Side-chain replacements in a minibinder against a Rickettsieae replicative DNA helicase

The target, the helicase sequence or possibly one domain of it: MEKDLAKIAPSNIQAEQMILGAILINNRALYNINEFLLPEHFYEPLHGKIYKSINLIISKGISATVISLKNMLGNEPSFDEIGGVDYLAKLTTLALSIVNVNEYGKIVYDLALRRYLIEIGEKIVTNAYSSTLADTAISQIETAESQLYDLGANGIIY

The starting binder, 63 residues long: MKEELRQEMRRIYDRDGRGSPLGEEILDQFEKEMDATDDPEEQEAIYERHAAAMQQLIDALNQ

Structure prediction before any mutation:
Amino acid sequence: MEKDLAKIAPSNIQAEQMILGAILINNRALYNINEFLLPEHFYEPLHGKIYKSINLIISKGISATVISLKNMLGNEPSFDEIGGVDYLAKLTTLALSIVNVNEYGKIVYDLALRRYLIEIGEKIVTNAYSSTLADTAISQIETAESQLYDLGANGIIY
Amino acid sequence: MKEELRQEMRRIYDRDGRGSPLGEEILDQFEKEMDATDDPEEQEAIYERHAAAMQQLIDALNQ
Repeated sequence: MEKDLAKIAPSNIQAEQMILGAILINNRALYNINEFLLPEHFYEPLHGKIYKSINLIISKGISATVISLKNMLGNEPSFDEIGGVDYLAKLTTLALSIVNVNEYGKIVYDLALRRYLIEIGEKIVTNAYSSTLADTAISQIETAESQLYDLGANGIIY
Repeated sequence: MKEELRQEMRRIYDRDGRGSPLGEEILDQFEKEMDATDDPEEQEAIYERHAAAMQQLIDALNQ
């Protein structure tokens, strides 16, 4: 019998905040991480939305700032709930000492992969217990192999 | 040069960031980092980061 009393998903909200703040201080910091870090890798959904918005703004040749992010995120209820532009200003304050955002990007990326690994593992166990004639053991193995391959190759499943 | 950068940051703060807890935090962190180095290139980089953060705060206060 296996029992885990308090499992917390691998995450580091402070690292996520440091990344976003560092990019707001200097938009060029985005290029140190955007080759591997995706919005889906953020544990906090709003952080993922902010990161996605930053990528879109910069891709248009516009500076990602408190103002341009407010213009893009102003209709998101979660943005207002966390404090809106005041939260964005706070992110820059948290990241004042950060010169190299790459290390924080690697932390968030690794934790996201760990969450995907947990998800895949839980599906493997669940599917093995839940036998149907249409879902053979060989089919389950092939699915798990495909998911693990996609995770290793792309840093995301689906 | 260090003292000139300190005076310039204080001027920005007094003009546009005064009364803000975040503005005070930016100024305090700036002073601490400037005290930790005598290298002019590091001093300028410290100034540029903190001035950028202060500008973001000012923009937020004006929203």

The site was a largely nonpolar patch of the target, including helical residues L24, I25, V66, I67, V85, A89, T92 and T93, the lysines K70 and K90, and the loop around L96. The binder faced it with its second and third helices and its C-terminal residue. Every structure and outcome here came from computer prediction, with nothing measured at the bench. Each variant was built on the best design so far, the incumbent, and compared with it.

1. Q56E made the binder less likely to bind, by the model. In the binder's third helix, Q56 had hydrogen-bonded to the backbone of target L24 and V66 while resting against V66 and T92. The glutamate variant could not be placed reliably. A carboxylate lacks the amide's hydrogen-bond donor and is costly to bury, either of which may have mattered.

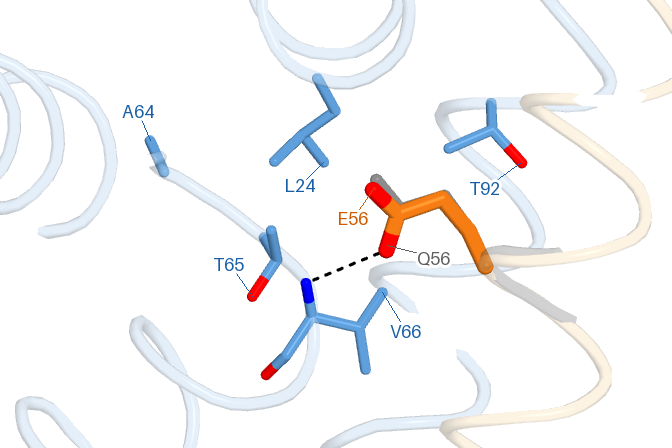
Q56E near target L24, V66 and T92, with the old side chain in gray, the new one in orange and target residues in blue. In every panel, a dashed line is a polar contact in that particular model; the text goes by what most predictions agree on, which may be fewer bonds.

2. With L57F, the model judged binding less likely. This third-helix leucine had only grazed target A89, and the phenylalanine variant had no dependable docked structure. The ring may have been too bulky for the position, though the contacts did not establish a cause.

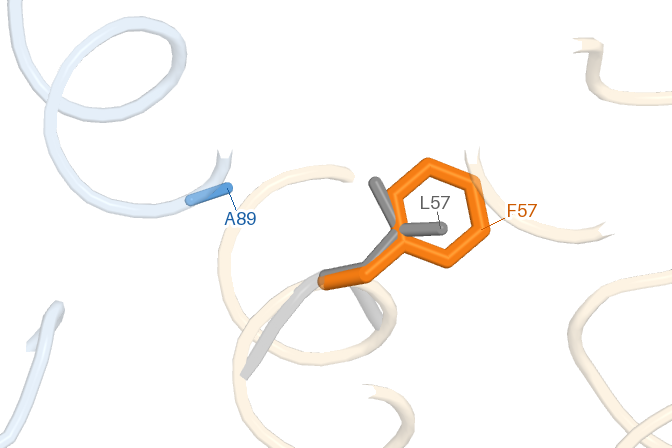
L57F beside target A89.

3. R49Q lowered the predicted likelihood of binding. From the third helix, R49 had lain against target I25 and hydrogen-bonded to the backbone of L96. With glutamine, the model settled on no trustworthy arrangement. The shorter side chain plausibly could not cover I25 and still reach the loop.

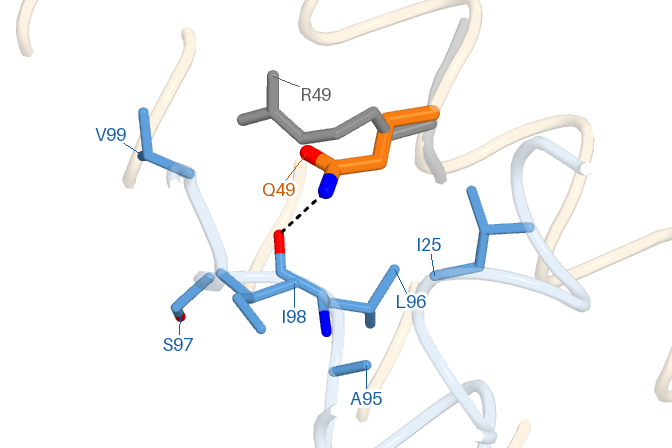
R49Q with target I25 and the loop from A95 to V99.

4. I26V left the binder about as likely to bind, by the model. I26, in the second helix, had leaned on target L96, whereas the smaller valine just brushed T93 and L96. That bit of packing apparently counted for little, and the starting design remained the incumbent.

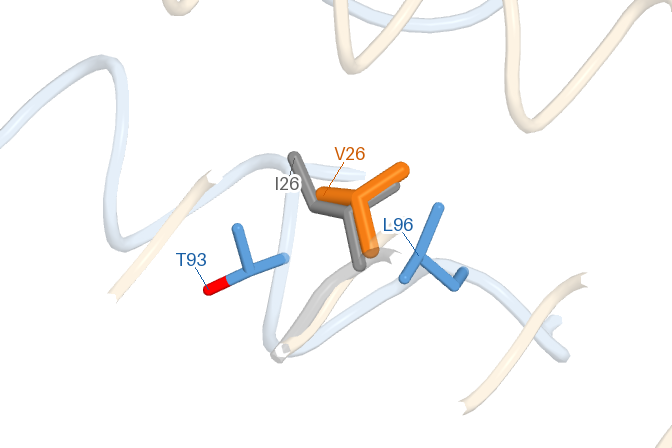
I26V next to target T93 and L96.

5. I26L and D59W together made no real difference to the predicted chance of binding. The leucine kept target L96 and added T93. In the third helix, D59 had touched target I67, and tryptophan spread across T65, V66 and I67. Broader contact brought no net benefit, although opposing effects could have cancelled, and neither replacement was kept.

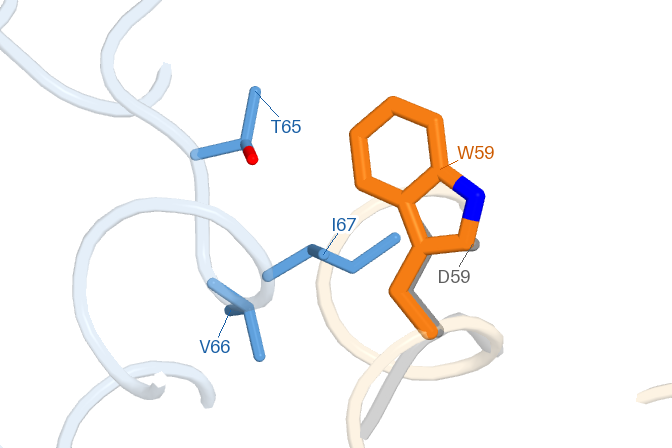
D59W alongside target T65, V66 and I67.

6. After L22V, binding was about as likely as before in the model. L22, in the second helix, had covered target A89, K90 and T93. Valine made only glancing contact with A89 and T93, and binder A53 lost touch with target L96. This part of the interface seemed to tolerate a smaller side chain, but the incumbent stayed.

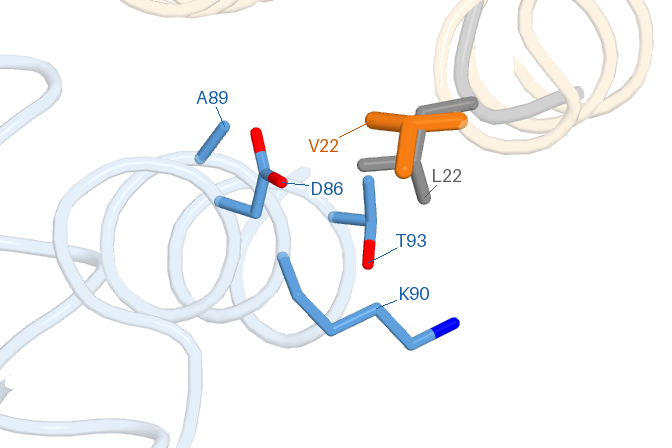
L22V facing target A89, K90 and T93.

7. Q56F made the binder far more likely to bind, by the model. The glutamine's backbone hydrogen bonds gave way to a ring nestled among target L24, T65, V66, L88, A89 and T92. Elsewhere, binder R49 reached target I98, and binder D59 and A60 met V66. Binder I26 and A53 left target L96, and D59 left I67. The likely explanation was a mostly nonpolar pocket that glutamine had only partly filled. This variant became the incumbent.

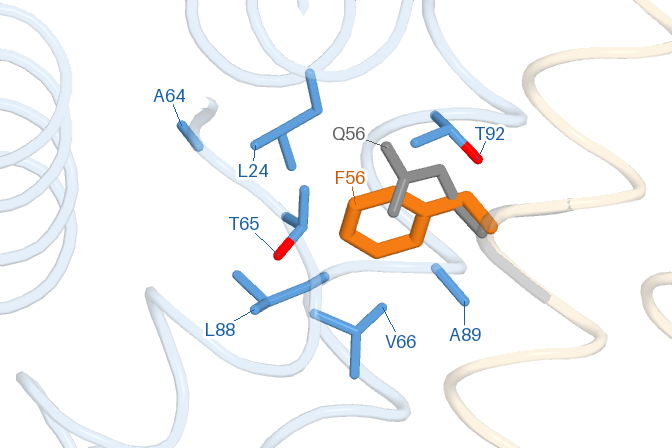
Q56F among target L24, T65, V66, L88, A89 and T92.

8. I26M came out less likely to bind in the model. In the new incumbent, I26 touched target T93, and methionine touched both T93 and L96. Binder A53 gained target I25, while binder R49 lost I98. These shifts did not clearly explain the decline, especially as leucine had reached the same residues in variant 5 with no net penalty.

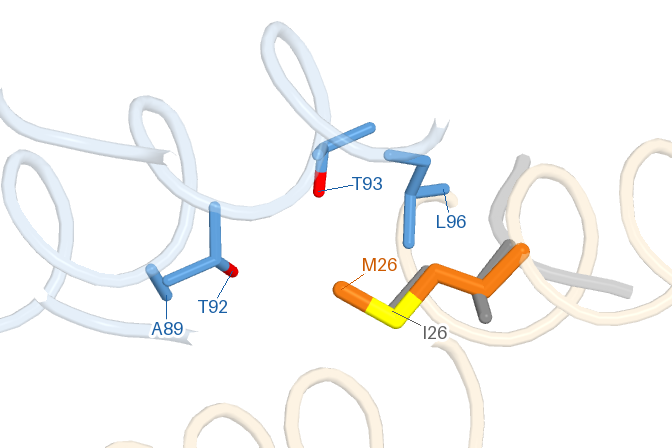
I26M near target T92, T93 and L96.

9. A60V raised the modelled likelihood of binding. Near the end of the third helix, A60 had contacted target V66 and V85, and valine extended that to D86 and A89. Binder A53 picked up target I25, binder E33 traded a hydrogen bond to target S97 for simple contact, and binder R49 lost I98. The extra methyl groups probably filled spare room one helical turn from F56. V60 joined the incumbent.

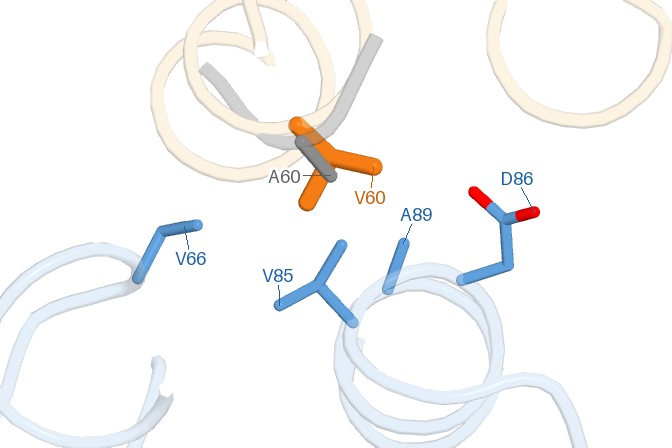
A60V with target V66, V85, D86 and A89.

10. With A53N, the binder was far less likely to bind, by the model. The third-helix alanine had sat against target I25, and the asparagine variant yielded no credible complex. A larger, polar side chain presumably fitted poorly in that close, nonpolar spot, though size and polarity were not tested separately.

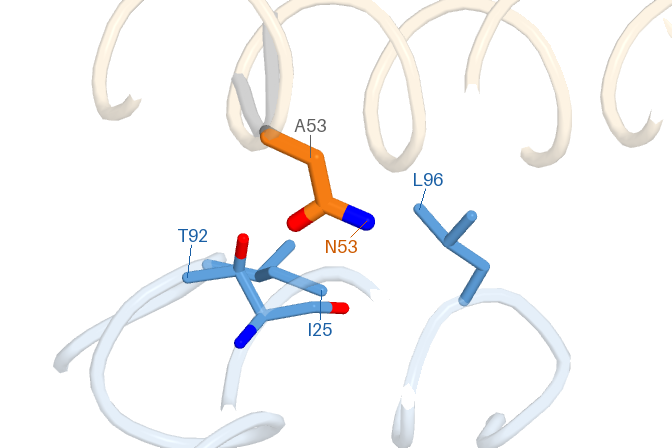
A53N laid onto the earlier design's pose, near target I25, T92 and L96.

11. The pair E33Q and F56H made predicted binding far less likely. In the second helix, E33 had rested on target S97, while glutamine only skimmed L96 and S97. Histidine hydrogen-bonded to the backbone of target L24 and kept V66 and T92, but no longer reached L88 or A89. Binder Q29 gained a hydrogen bond to the backbone of target T93, while binder A53 and Q63 lost target I25 and V66, respectively. The smaller, more polar ring was the natural suspect, but this variant alone could not assign the blame.

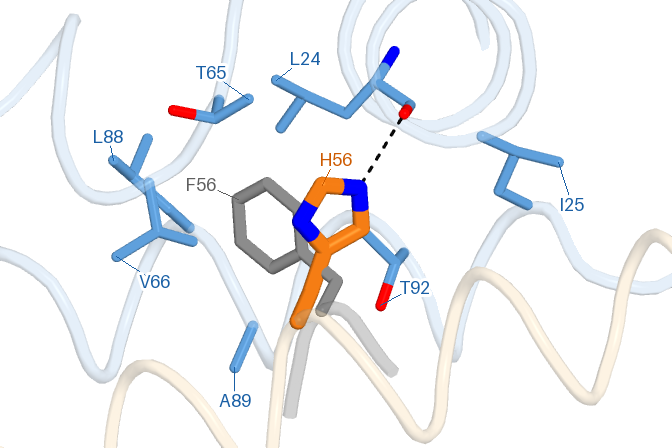
F56H with target L24, V66, L88, A89 and T92.

12. F56M left the binder far less likely to bind in the model. The phenylalanine's contacts with target L24, V66, L88, A89 and T92 had no counterpart to compare, because the variant's placement was too uncertain. Methionine is hydrophobic too, so the pocket probably needed the breadth and rigidity of the ring as well.

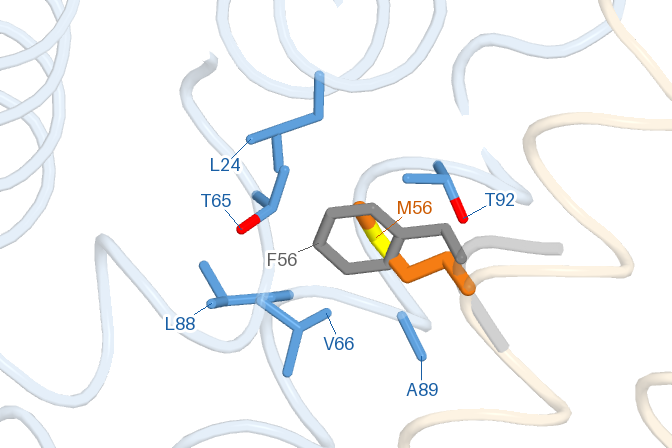
F56M amid target L24, V66, L88, A89 and T92.

13. Q29S combined with A52S was more likely to bind, by the model. Shortening Q29 in the second helix left only a faint contact with target L96, which binder I26 now touched again. In the third helix, A52 had hardly reached target I25, whereas serine sat against it and hydrogen-bonded to its backbone. A small hydroxyl suits an exposed backbone group at close range, making that bond a plausible contributor, but neither replacement was tried alone. Both passed into the incumbent.

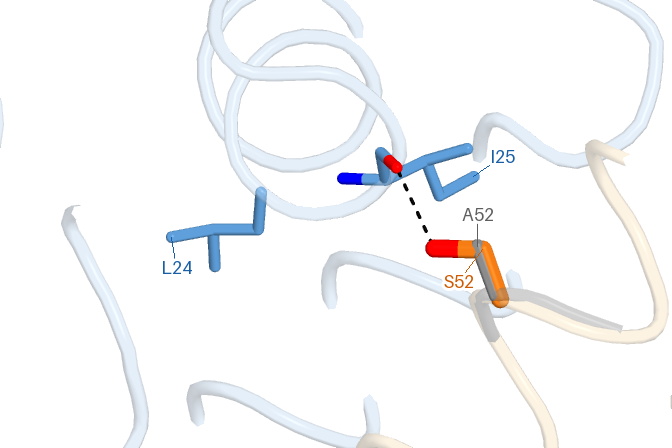
A52S beside target L24 and I25.

14. E33Q on its own left the modelled likelihood of binding essentially unchanged. Where glutamate had simply touched target S97, glutamine hydrogen-bonded to S97 and to the backbone of L96, while binder I26 lost L96. New hydrogen bonds at the rim may have gained little over bonds to water, and E33 was retained. The result also pointed to F56H as the main problem in variant 11, although the background differed.

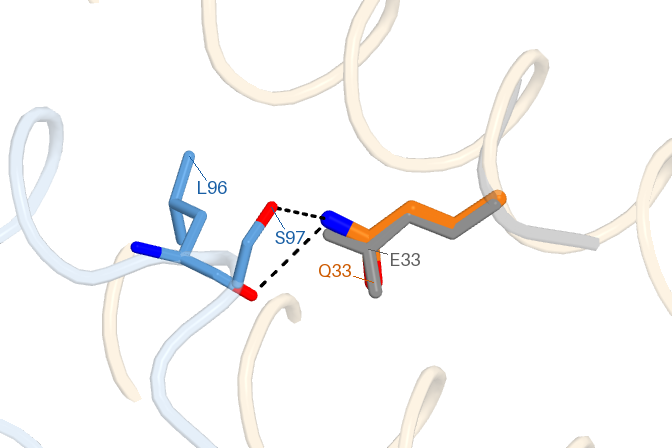
E33Q next to target L96 and S97.

15. R49Y with H50W was far less likely to bind, according to the model. Tyrosine contacted target I25, A95, L96 and S97 but lacked the arginine's hydrogen bond to the L96 backbone. Its third-helix neighbour, H50, had touched target L96, and tryptophan met T93 instead. Binder S52 lost its bond to the target I25 backbone, binder I26 lost L96, and binder E33 switched from simple contact with S97 to a hydrogen bond. The bulky rings may have upset the fit around the loop, but their separate effects were unknown.

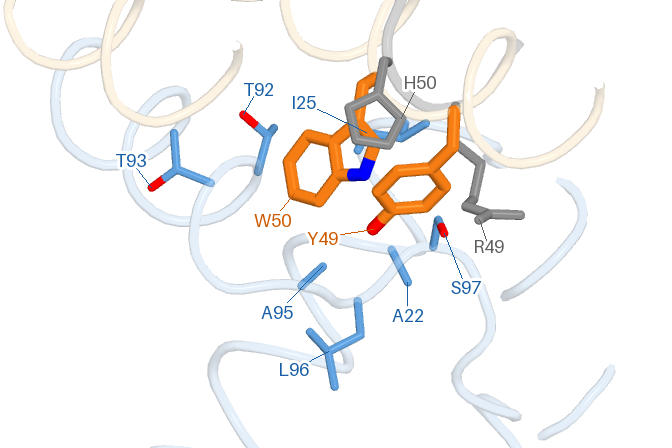
R49Y and H50W near target I25, T93, A95, L96 and S97.

16. Q63K reduced the predicted chance of binding. The binder's terminal glutamine, just past the third helix, had touched target V66 and hydrogen-bonded to K70. Lysine did neither and lay against I67. Its side chain cannot accept a hydrogen bond from K70, and the like charges probably repelled each other.

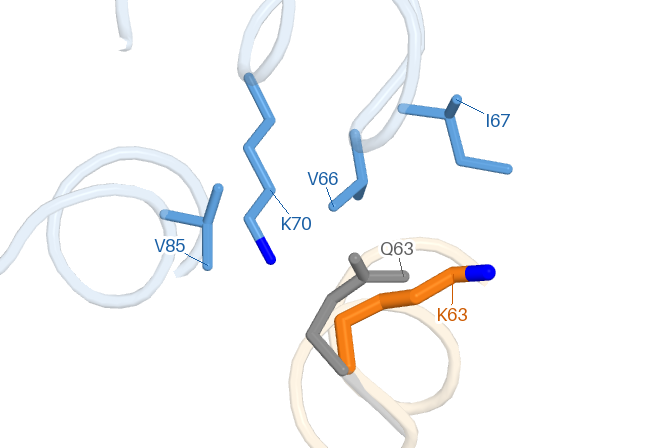
Q63K with target V66, I67 and K70.

17. Restoring the original residue with F56Q made binding far less likely, by the model. Glutamine again hydrogen-bonded to the backbone of target L24 and V66 and touched T65 and V66, but gave up the ring's packing against L24, L88, A89 and T92. Binder D59 shifted from target V66 to I67, while binder A53 and V60 lost I25 and D86, respectively. Even with the later replacements present, hydrogen bonds seemed a poor substitute for filling the pocket.

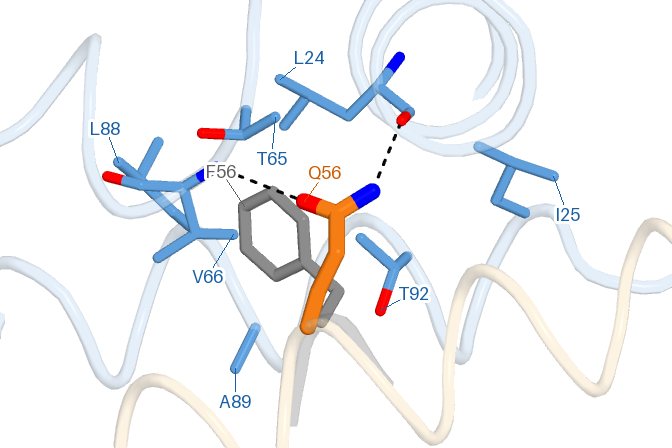
F56Q among target L24, T65, V66, L88, A89 and T92.

18. The model rated Q63Y less likely to bind. Tyrosine lay against target K70, without the glutamine's hydrogen bond to it or contact with V66. Since an uncharged residue also fell short, repulsion could not be the whole story at this position. Losing the glutamine's interactions fitted both results.

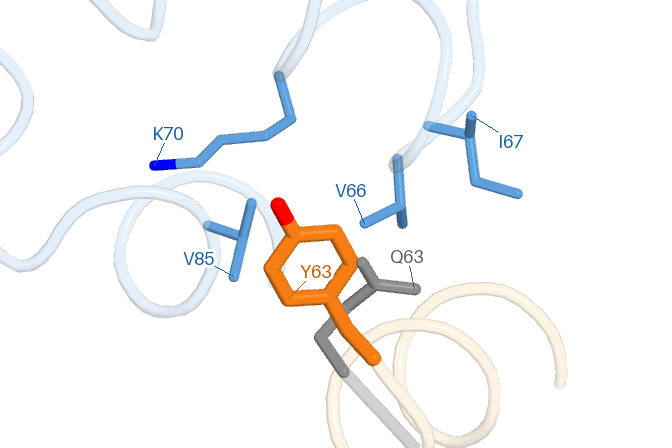
Q63Y near target V66, I67 and K70.

19. R49L was less likely to bind, by the model. Leucine kept target I25 and touched L96 and S97, but its side chain could not hydrogen-bond to the L96 backbone. Binder S52 lost both its bond and its contact with target I25, and binder E33 left S97. Taken with the glutamine and tyrosine variants, this suggested that arginine's long reach and donor tip helped seat the helix.

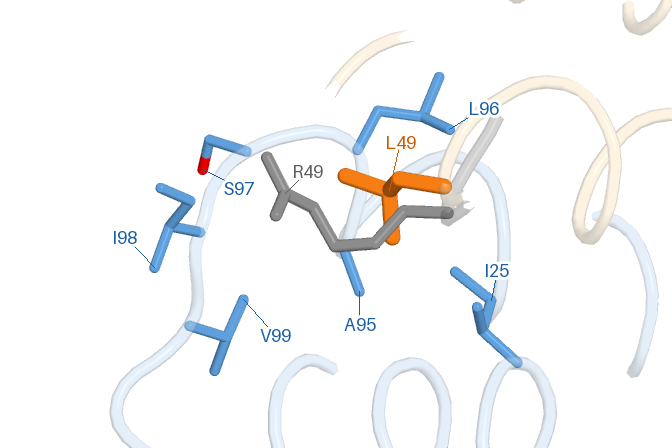
R49L with target I25, L96 and S97.

The best design overall was variant 13, carrying Q29S, A52S, Q56F and A60V: MKEELRQEMRRIYDRDGRGSPLGEEILDSFEKEMDATDDPEEQEAIYERHASAMQFLIDVLNQ

By the model, it was far more likely to bind than the starting design, and its interface was predicted with confidence.

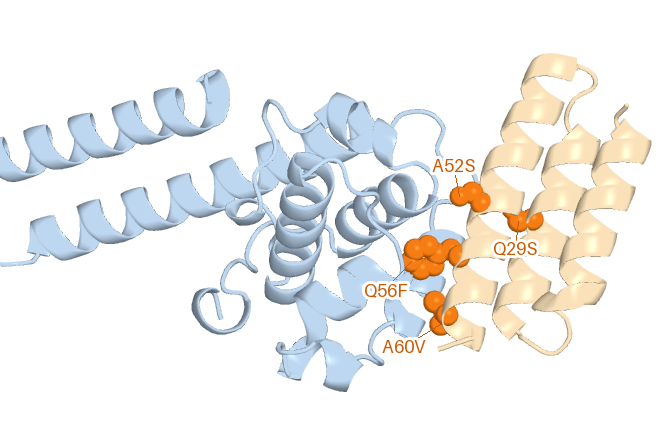
The whole final complex, with the target in pale blue, the binder in pale orange and side chains that differ from the start as orange spheres.

For this target, the predictions favored above all a broad, nonpolar ring at binder position 56, in the pocket formed by target L24, V66, L88, A89 and T92. Phenylalanine did much better there than glutamine or methionine, and probably histidine, while glutamate did worse than glutamine. The predictions also preferred valine to alanine at binder position 60, over target V66 and V85, and alanine to asparagine at position 53, against target I25.

Around that core, they favored particular polar partners: binder R49 for the target L96 backbone and binder Q63 for target K70. Binder S52, bonded to the target I25 backbone, was favored only as tested, together with S29. The second helix was more forgiving, accepting valine at 22 or 26 and glutamine at 33. In the final model its E25 also formed a salt bridge with target K90, whose value was never tested.

The things to avoid, by these predictions, were smaller or polar residues at binder position 56, a larger polar residue at 53, phenylalanine at 57, methionine at 26, paired bulky rings at 49 and 50, and replacements that gave up the hydrogen bonds of R49 or Q63, even when they touched more of the target.